User: The target is a bacterial aldoketomutase: MRIAHTMLRVKSMDESLDFYTNKLGLELRSHKELPGAEADLAFIRDPKSGHEIELTYNHDGRDYDLGDAFGHIAFYVESVDETFEEWRAKGVSFSLEPKTMKNGTRIAFAVDPTGYKIELIEAPEQA

The starting nanobody, numbered sequentially along its chain, is: QVQLQESGGGLVQPGGSLRLSCAASGSPVSDMVFGWYRQDPGKGRELVALIMRKGVTAYAGSVKGRFTISRDNAKNTVYLEMSSLKPEDTAVYYCNAYRRTSSGSYDEFWGQGTQVTVSS

Predicted starting complex, target first:
């Protein structure tokens, strides 16, 4: 058994594709517009792990309430500070700038176009 | 009725470049989402590049940095600029388009394909 993907409902497929592929550097695997479901799908792949994020745009224009139960998706990066500067220059918003936690871990939090939090965790050997 | 016609394929040496064209009729290219797909014999089609209605582009990992999708609204044509070509890029390349209908459904269209062969 292995995880196939994590699905995120998105407010804009254009903005989310740009965020995950052009700003974050993940790879497009597939895209389909589903007539019966009134939805567009894109599958974005992390080339290092093979894990996928499914982006789902529903055509009904609804707002999403993320609630307080959903946390975030996290990425290991070689340098949180360098990644922060690179992504900020590309227009990525951050809800937490680089910070060292009590356990010594360097982290930051970006925010995707829909409001999902993206954690950066410093792990040079796993970047 | 939307019709897609690919052109620009051919034989090229490794490291070479080609530009593929997808000429569309029946709808403006700006109203549609376009993808370039490629296919080896006996296998499914692989998405390599995508251009959204608002112009956002995305690429498969195998071609990112080497291929560029673009469109020319005046010529009603979508392009795939291919550079640093490798033997593994050898395939039939297909143009794909989605046009959204007023009922919330989609029309999907495919071209007939153009062969790209990368060989010495």
């Amino acid at each position: 058994m292995r995880i196939a993907h994590t699905m995120l409902r998105v407010k804009s497929m254009d903005e989310s594709l740009d965020f995950y592929t052009n700003k974050l550097g993940l790879e497009l695997r597939s895209h389909k517009e589903l007539p019966g479901a009134e939805a567009d799908l894109a599958f974005i792949r992390d080339p290092k792990s093979g894990h996928e994020i499914e982006l789902t745009y529903n055509h009904d224009g609804r707002d999403y309430d993320l609630g307080d139960a959903f946390g975030h998706i996290a990425f290991y990066v070689e340098s949180v500070d360098e990644t922060f500067e690179e992504w900020r220059a590309k227009g990525v918003s951050f809800s937490l700038e680089p910070k060292t936690m009590k356990n010594g871990t360097r982290i930051a939090f970006a925010v995707d176009p829909t409001g999902y939090k993206i954690e950066l965790i410093e792990a040079p050997e796993q970047a | 009725q939307v019709q897609l016609q690919e052109s620009g394929g051919g034989l090229v040496q490794p490291g070479g470049s080609l530009r593929l064209s997808c000429a569309a009729s029946g709808s403006p290219v700006s109203d549609m989402v376009f993808g370039w797909y490629r296919q080896d014999p006996g296998k499914g089609r692989e998405l390599v590049a995508l251009i959204m209605r608002k112009g956002v582009t995305a690429y498969a990992g195998s071609v990112k940095g080497r291929f560029t999708i673009s469109r020319d609204n005046a010529k009603n044509t979508v392009y795939l600029e291919m550079s640093s070509l490798k033997p593994e890029d050898t395939a039939v390349y297909y143009c794909n388009a989605y046009r959204r209908t007023s009922s919330g459904s989609y029309d999907e269209f495919w071209g007939q394909g153009t062969q790209v062969t990368v060989s010495s």

All structures and binding effects here come from computation rather than measurement.

After V56S+A58N, is the binder predicted to bind the target more or less avidly?

Reply: Far less avidly, the predictions say. In the binder's CDR2, Val56 rests against target Asp14 and Asp18, and Ala58 against Thr21 and Leu28. With the polar replacements the binder sits differently: Ser56 has no lasting contact, and Asn58 only grazes target Glu86 and Lys90. This patch may need small nonpolar side chains. The starting design remains the baseline.

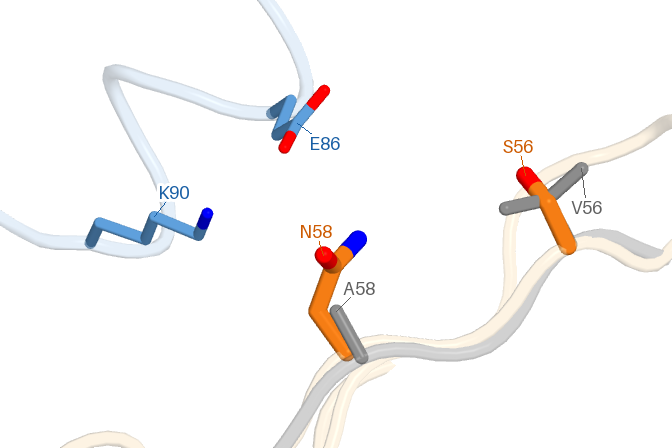
V56S+A58N near target Glu86 and Lys90, with the old binder laid onto the new pose, old side chains gray, new ones orange and target residues blue. These views use one predicted model apiece and draw its polar contacts as dashes; a bond that most other predictions lack is treated as absent in the text.

User: Could S105R cost the binder some of its grip?

Reply: No, the predicted grip stays about as before. Ser105 in CDR3 lies against target Pro35, while arginine finds no steady partner. Binder Tyr37 gains a hydrogen bond to the target's His31 backbone, and binder Tyr106 loses one to Asp40, perhaps an even trade. The baseline is unchanged.

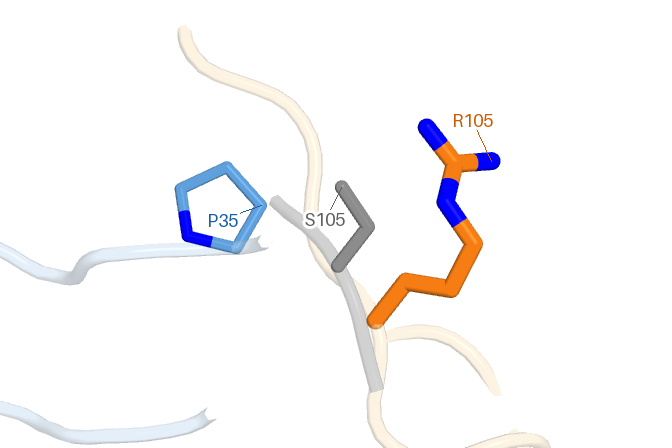
S105R beside target Pro35.

User: Does G104D help or hurt?

Reply: It helps predicted binding. Gly104 in CDR3 only brushes target Pro35, Glu38 and His59. Aspartate puts a negative charge near the similarly charged Glu38, and binder Tyr106 loses its hydrogen bonds to target Asp40 and His59, so the contacts do not explain the gain. Replacing a flexible glycine might steady the loop. G104D joins the baseline.

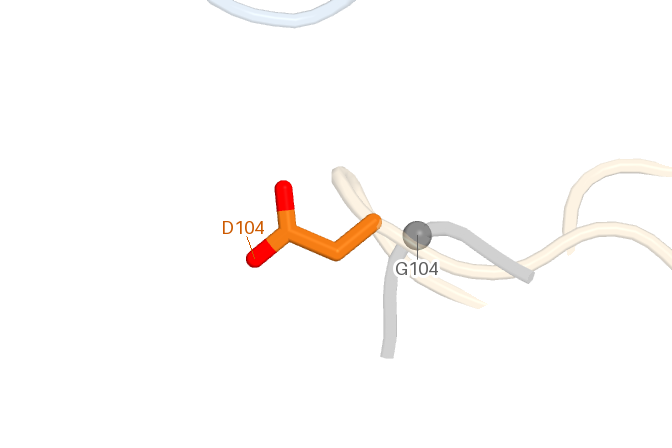
G104D, with no target residue close enough to draw.

User: Does V33T+Y106K cost us anything in binding?

Reply: Yes, a great deal of predicted binding is lost. Val33 in CDR1 packs against target His31, which the more polar threonine hardly reaches. In CDR3, Tyr106 lies on target Pro35, whereas lysine lies on Glu33 and hydrogen-bonds to its backbone. Binder Arg53 also loses its salt bridge to Glu33, and binder Leu47 and Tyr98 lose contact with His31 and Lys32, respectively. A looser hold on this strand may be the cause. Neither replacement is kept.

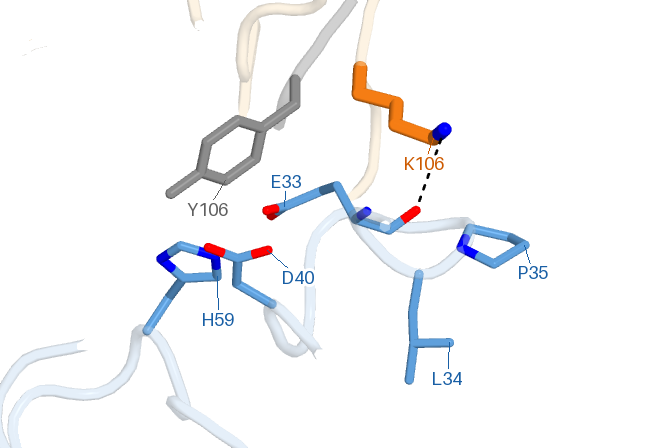
Y106K among target Glu33, Leu34, Pro35, Asp40 and His59.

User: What would you expect if A58F were applied to the binder?

Reply: Expect much weaker binding. Ala58 fits against target Thr21 and Leu28, and with phenylalanine there, no reliable binding pose emerges. The ring is probably too large for a space that suits a methyl group. Alanine stays.

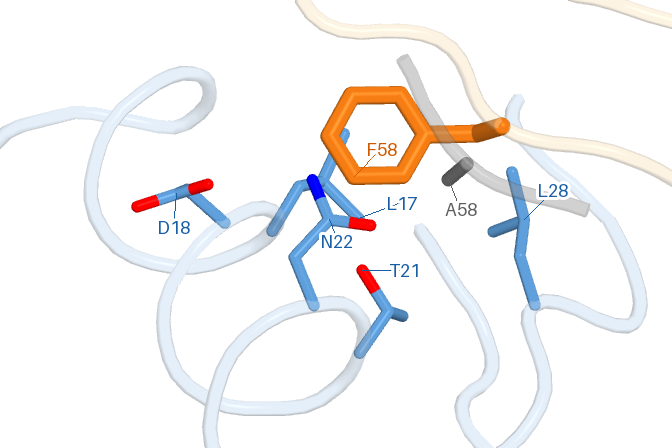
A58F with target Leu17, Asp18, Thr21, Asn22 and Leu28.

User: After V56E+Y59W+D104E, is the binder expected to bind more or less avidly?

Reply: Much less avidly, by prediction, and it cannot be placed on the target with confidence. In the baseline, binder Val56 touches target Asp14 and Asp18, Tyr59 pairs backbones with target Leu28, and Asp104 sits near target Glu38. A glutamate beside two aspartates could be repelled, but any of the three changes may contribute. All are dropped.

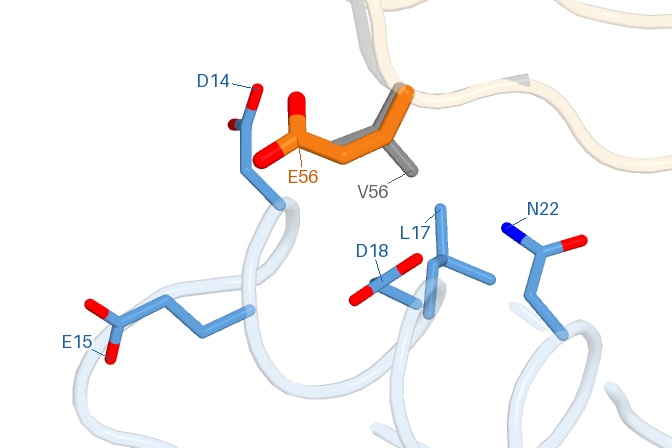
V56E near target Asp14, Glu15 and Asp18, with the variant laid onto the baseline's pose.

User: Could K54E+A58Y+S103Q cost the binder some of its grip?

Reply: Yes, the predicted grip loosens sharply, leaving no trustworthy pose. Binder Lys54 touches target Asp14 and bonds to it through the backbone, so glutamate would bring like charges together. Tyrosine puts another ring where Ala58 meets target Thr21 and Leu28. Ser103 in CDR3 has no steady contact to lose. Repulsion and crowding are both plausible, and the baseline stands.

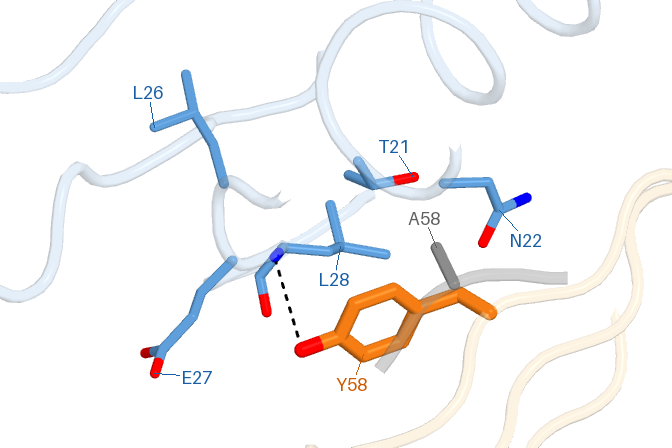
A58Y with target Thr21, Asn22, Leu26, Glu27 and Leu28.

User: Does D104T help or hurt?

Reply: It hurts, according to the prediction. Threonine removes the like-charge pairing with target Glu38 and packs against that residue. Binder Met52 and Tyr98 gain contacts with target His31, while Leu47 loses His31 and Tyr98 loses Lys32. These exchanges give no clear reason for the decline, but aspartate outperforms both glycine and threonine, and it stays.

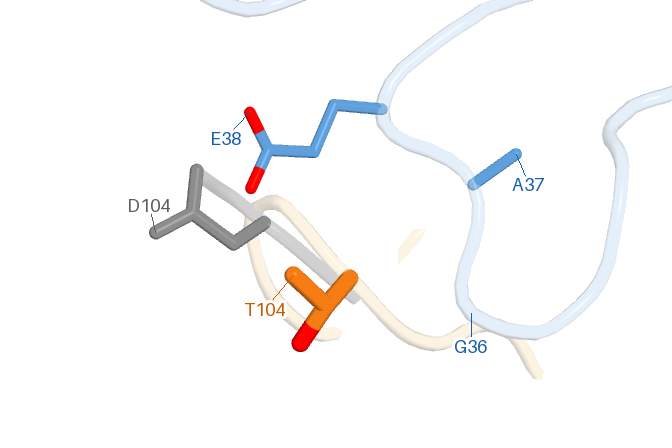
D104T beside target Gly36, Ala37 and Glu38.

User: Does T57K+Y98M cost us anything in binding?

Reply: Yes, computed binding falls. Binder position 57 keeps its hydrogen bond to target Asn22, which uses the binder's backbone. Tyr98 in CDR3 spans target His31, Lys32 and Glu33, while methionine reaches only Glu33. Losing His31 may matter, though the lysine's share is unknown. The baseline takes neither.

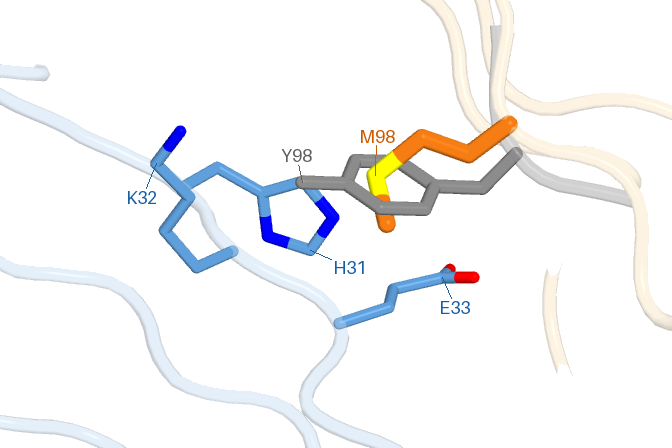
Y98M facing target His31, Lys32 and Glu33.

User: What would you expect from S105R+Y106N?

Reply: Expect stronger binding, probably. Binder Ser105 only skims target Pro35, and arginine again has no steady partner. Tyr106 lies on Pro35, whereas the smaller asparagine settles against target Glu33 and hydrogen-bonds to the Leu34 backbone. That bond may anchor CDR3. S105R alone is predicted to be neutral in the starting design, but Y106N is not tested by itself, so the gain belongs to the pair. Both enter the baseline.

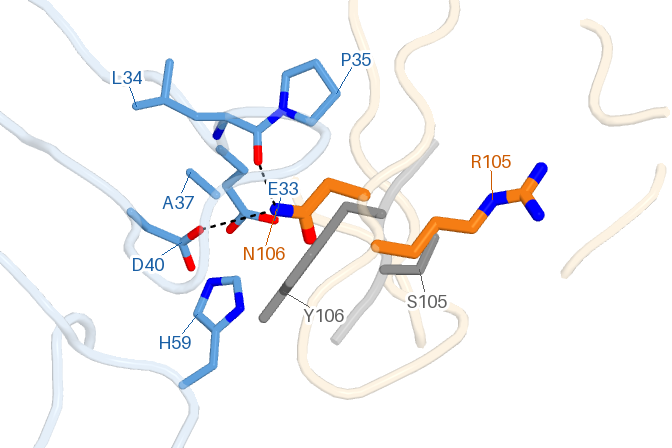
S105R+Y106N with target Glu33, Leu34, Pro35, Ala37, Asp40 and His59.

User: After F34V+K54G+Y98Q, is the binder predicted to bind more or less avidly?

Reply: More avidly, the predictions suggest. Position 34 in CDR1 has no steady target contact either way. Gly54 gives up the lysine's packing on target Asp14 but keeps the backbone hydrogen bond. Where Tyr98 packs along target His31 to Glu33, glutamine hydrogen-bonds to His31 and the Glu33 backbone while still touching Glu33. Its amide plausibly suits this polar strand, although binder Leu47 loses contact with His31 and no single change can be credited. All three are carried forward.

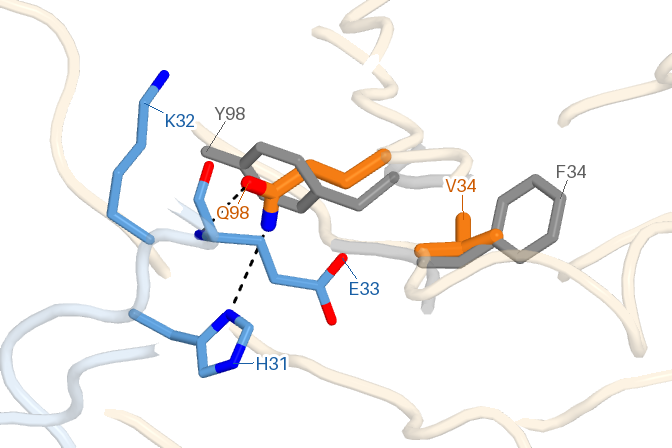
F34V+Y98Q with target His31, Lys32 and Glu33.

User: Could A58I+Y59T cost the binder some of its grip?

Reply: Yes, the modelled grip loosens. Ile58 keeps alanine's contacts with target Thr21 and Leu28 and adds Leu17, but Thr59 loses tyrosine's backbone pairing with Leu28. In the binder's framework, Lys64 loses its bonds to the Thr21 and Leu26 backbones, and Leu47 leaves Ser30. Binder Gln98 gains a bond to the His31 backbone, apparently too little to compensate. The baseline stays.

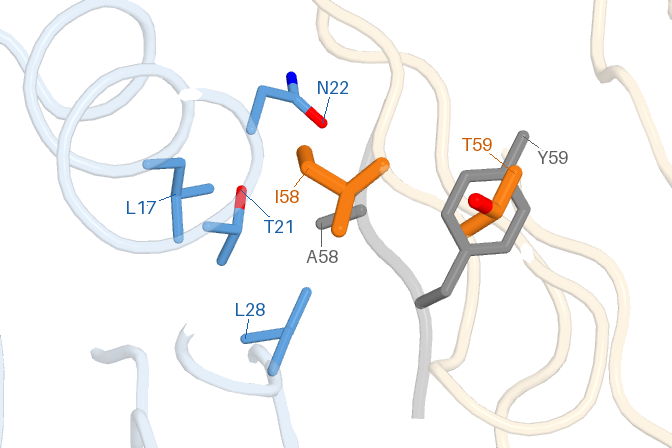
A58I+Y59T with target Leu17, Thr21, Asn22 and Leu28.

User: Does V56N+R105P help or hurt?

Reply: It hurts predicted binding badly. Asn56 keeps valine's contacts with target Asp14 and Asp18 and adds hydrogen bonds to Asp14's side chain and backbone. Binder Arg105 grazes target Gly36, proline grazes Pro35, and neighboring Asn106 comes off target Glu33. The new bonds may not repay the cost of burying a polar group, or proline may distort CDR3. Both are discarded.

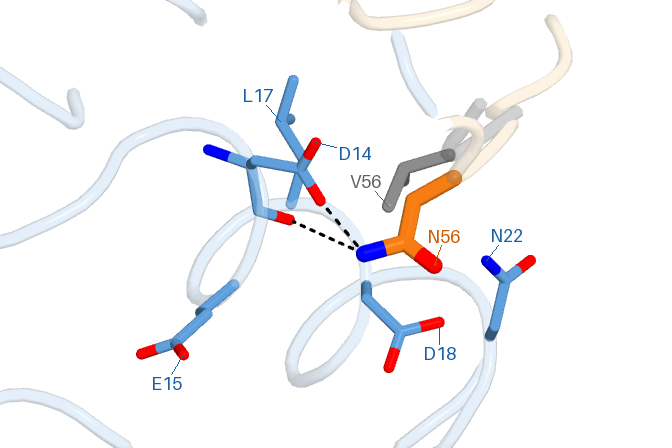
V56N among target Asp14, Glu15, Leu17, Asp18 and Asn22.

User: Does R100T cost us anything in binding?

Reply: Yes, some predicted binding is lost. Arg100 in CDR3 forms salt bridges with target Glu33 and Asp40, and both touches and hydrogen-bonds to His59. Short, neutral threonine only rests on target Ala37. This acidic spot appears to reward a long, positive side chain, so arginine is retained.

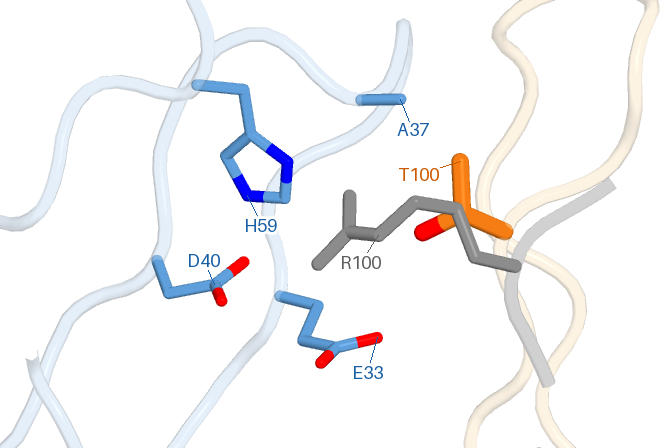
R100T with target Glu33, Ala37, Asp40 and His59.

User: What would you expect from L50S+E108D?

Reply: Expect far weaker binding. Leu50 in CDR2 packs against target Leu28 and His31, whereas serine scarcely reaches Leu28, and binder Met52 loses target Met13. In CDR3, Asp108 preserves glutamate's salt bridge to target Lys32, and Gln98 adds a bond to the His31 backbone. Lost hydrophobic packing is the likelier cause, though neither replacement is tested alone. The baseline is unchanged.

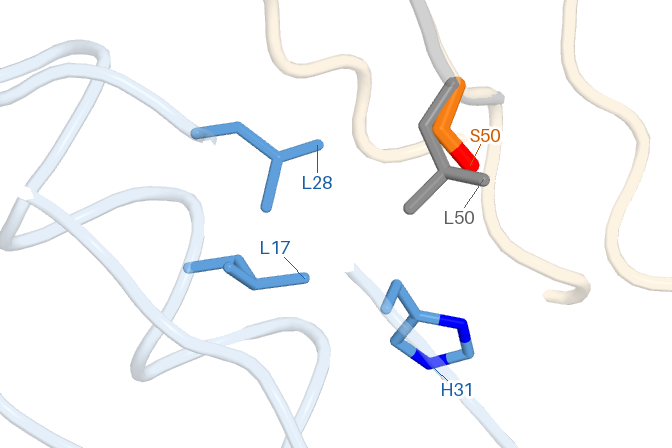
L50S near target Leu17, Leu28 and His31.

User: After M52N+N106K+E108W, is the binder expected to bind more or less avidly?

Reply: Far less avidly, as modelled, with no dependable pose. Met52 in CDR2 covers target Met13, Asp14, Leu17 and His31, a partly greasy surface that asparagine probably suits poorly. The variant also replaces binder Asn106, which bonds to target Glu33's backbone, and removes the charge that Glu108 offers target Lys32. The blame cannot be divided, and none is kept.

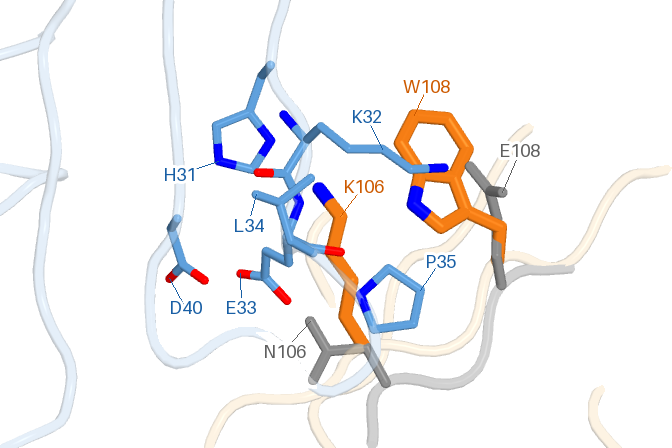
N106K+E108W near target Lys32, Glu33 and Leu34, with the variant laid onto the baseline's pose.

User: Could M52I+E108F cost the binder some of its grip?

Reply: Yes, the predicted grip weakens greatly. Ile52 keeps methionine's contacts with target Met13, Asp14 and Leu17 but misses His31, and Phe108 loses the Lys32 salt bridge without finding another partner. Binder Gln98 loses its bond to His31, and Asn106 its packing on Glu33. Binder Val56 and Ala58 now touch Leu17, and Arg100 touches Ala37, but this apparently cannot offset the losses along the strand. The baseline stands.

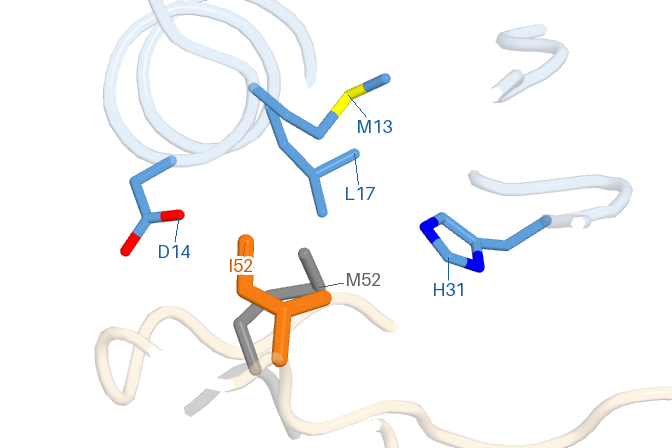
M52I with target Met13, Asp14, Leu17 and His31.

User: Which design comes out best overall?

Reply: The one carrying F34V+K54G+Y98Q+G104D+S105R+Y106N. It is predicted to bind far better than the starting design, with a confidently modelled interface.

Its sequence is: QVQLQESGGGLVQPGGSLRLSCAASGSPVSDMVVGWYRQDPGKGRELVALIMRGGVTAYAGSVKGRFTISRDNAKNTVYLEMSSLKPEDTAVYYCNAQRRTSSDRNDEFWGQGTQVTVSS

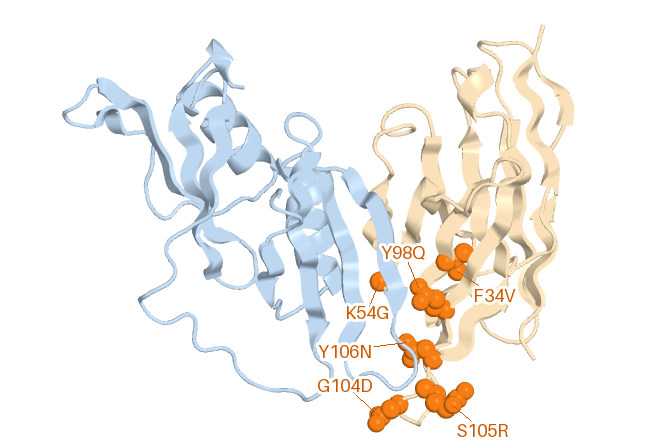
The whole final complex, with the target pale blue, the binder pale orange and the side chains that differ from the start as orange spheres.

User: What does this target want from a binder?

Reply: Against the target's Met13 to Asn22 helix and the strand from Leu28 to His31, the predictions favor closely fitting nonpolar side chains: binder Val33, Leu47, Leu50, Met52, Val56 and a small Ala58. Hydrogen bonds involving backbone atoms, from binder Gly54, Thr57, Tyr59 and Lys64, border that patch.

From target His31 onward, they favor polar and charged partners. Binder Gln98 and Asn106 offer amides to His31 and the Glu33 backbone, Arg53 pairs with Glu33, Arg100 with Glu33 and Asp40, and Glu108 with Lys32. Asp104 is preferred despite nearby target Glu38, and in the final design it pairs backbones with Gly36.

Single replacements argue against a ring at binder position 58 and threonine at 100 or 104. Combined variants suggest, less firmly, avoiding polar residues at 33, 50, 52 and 56, lysine at 106, and uncharged aromatics at 108.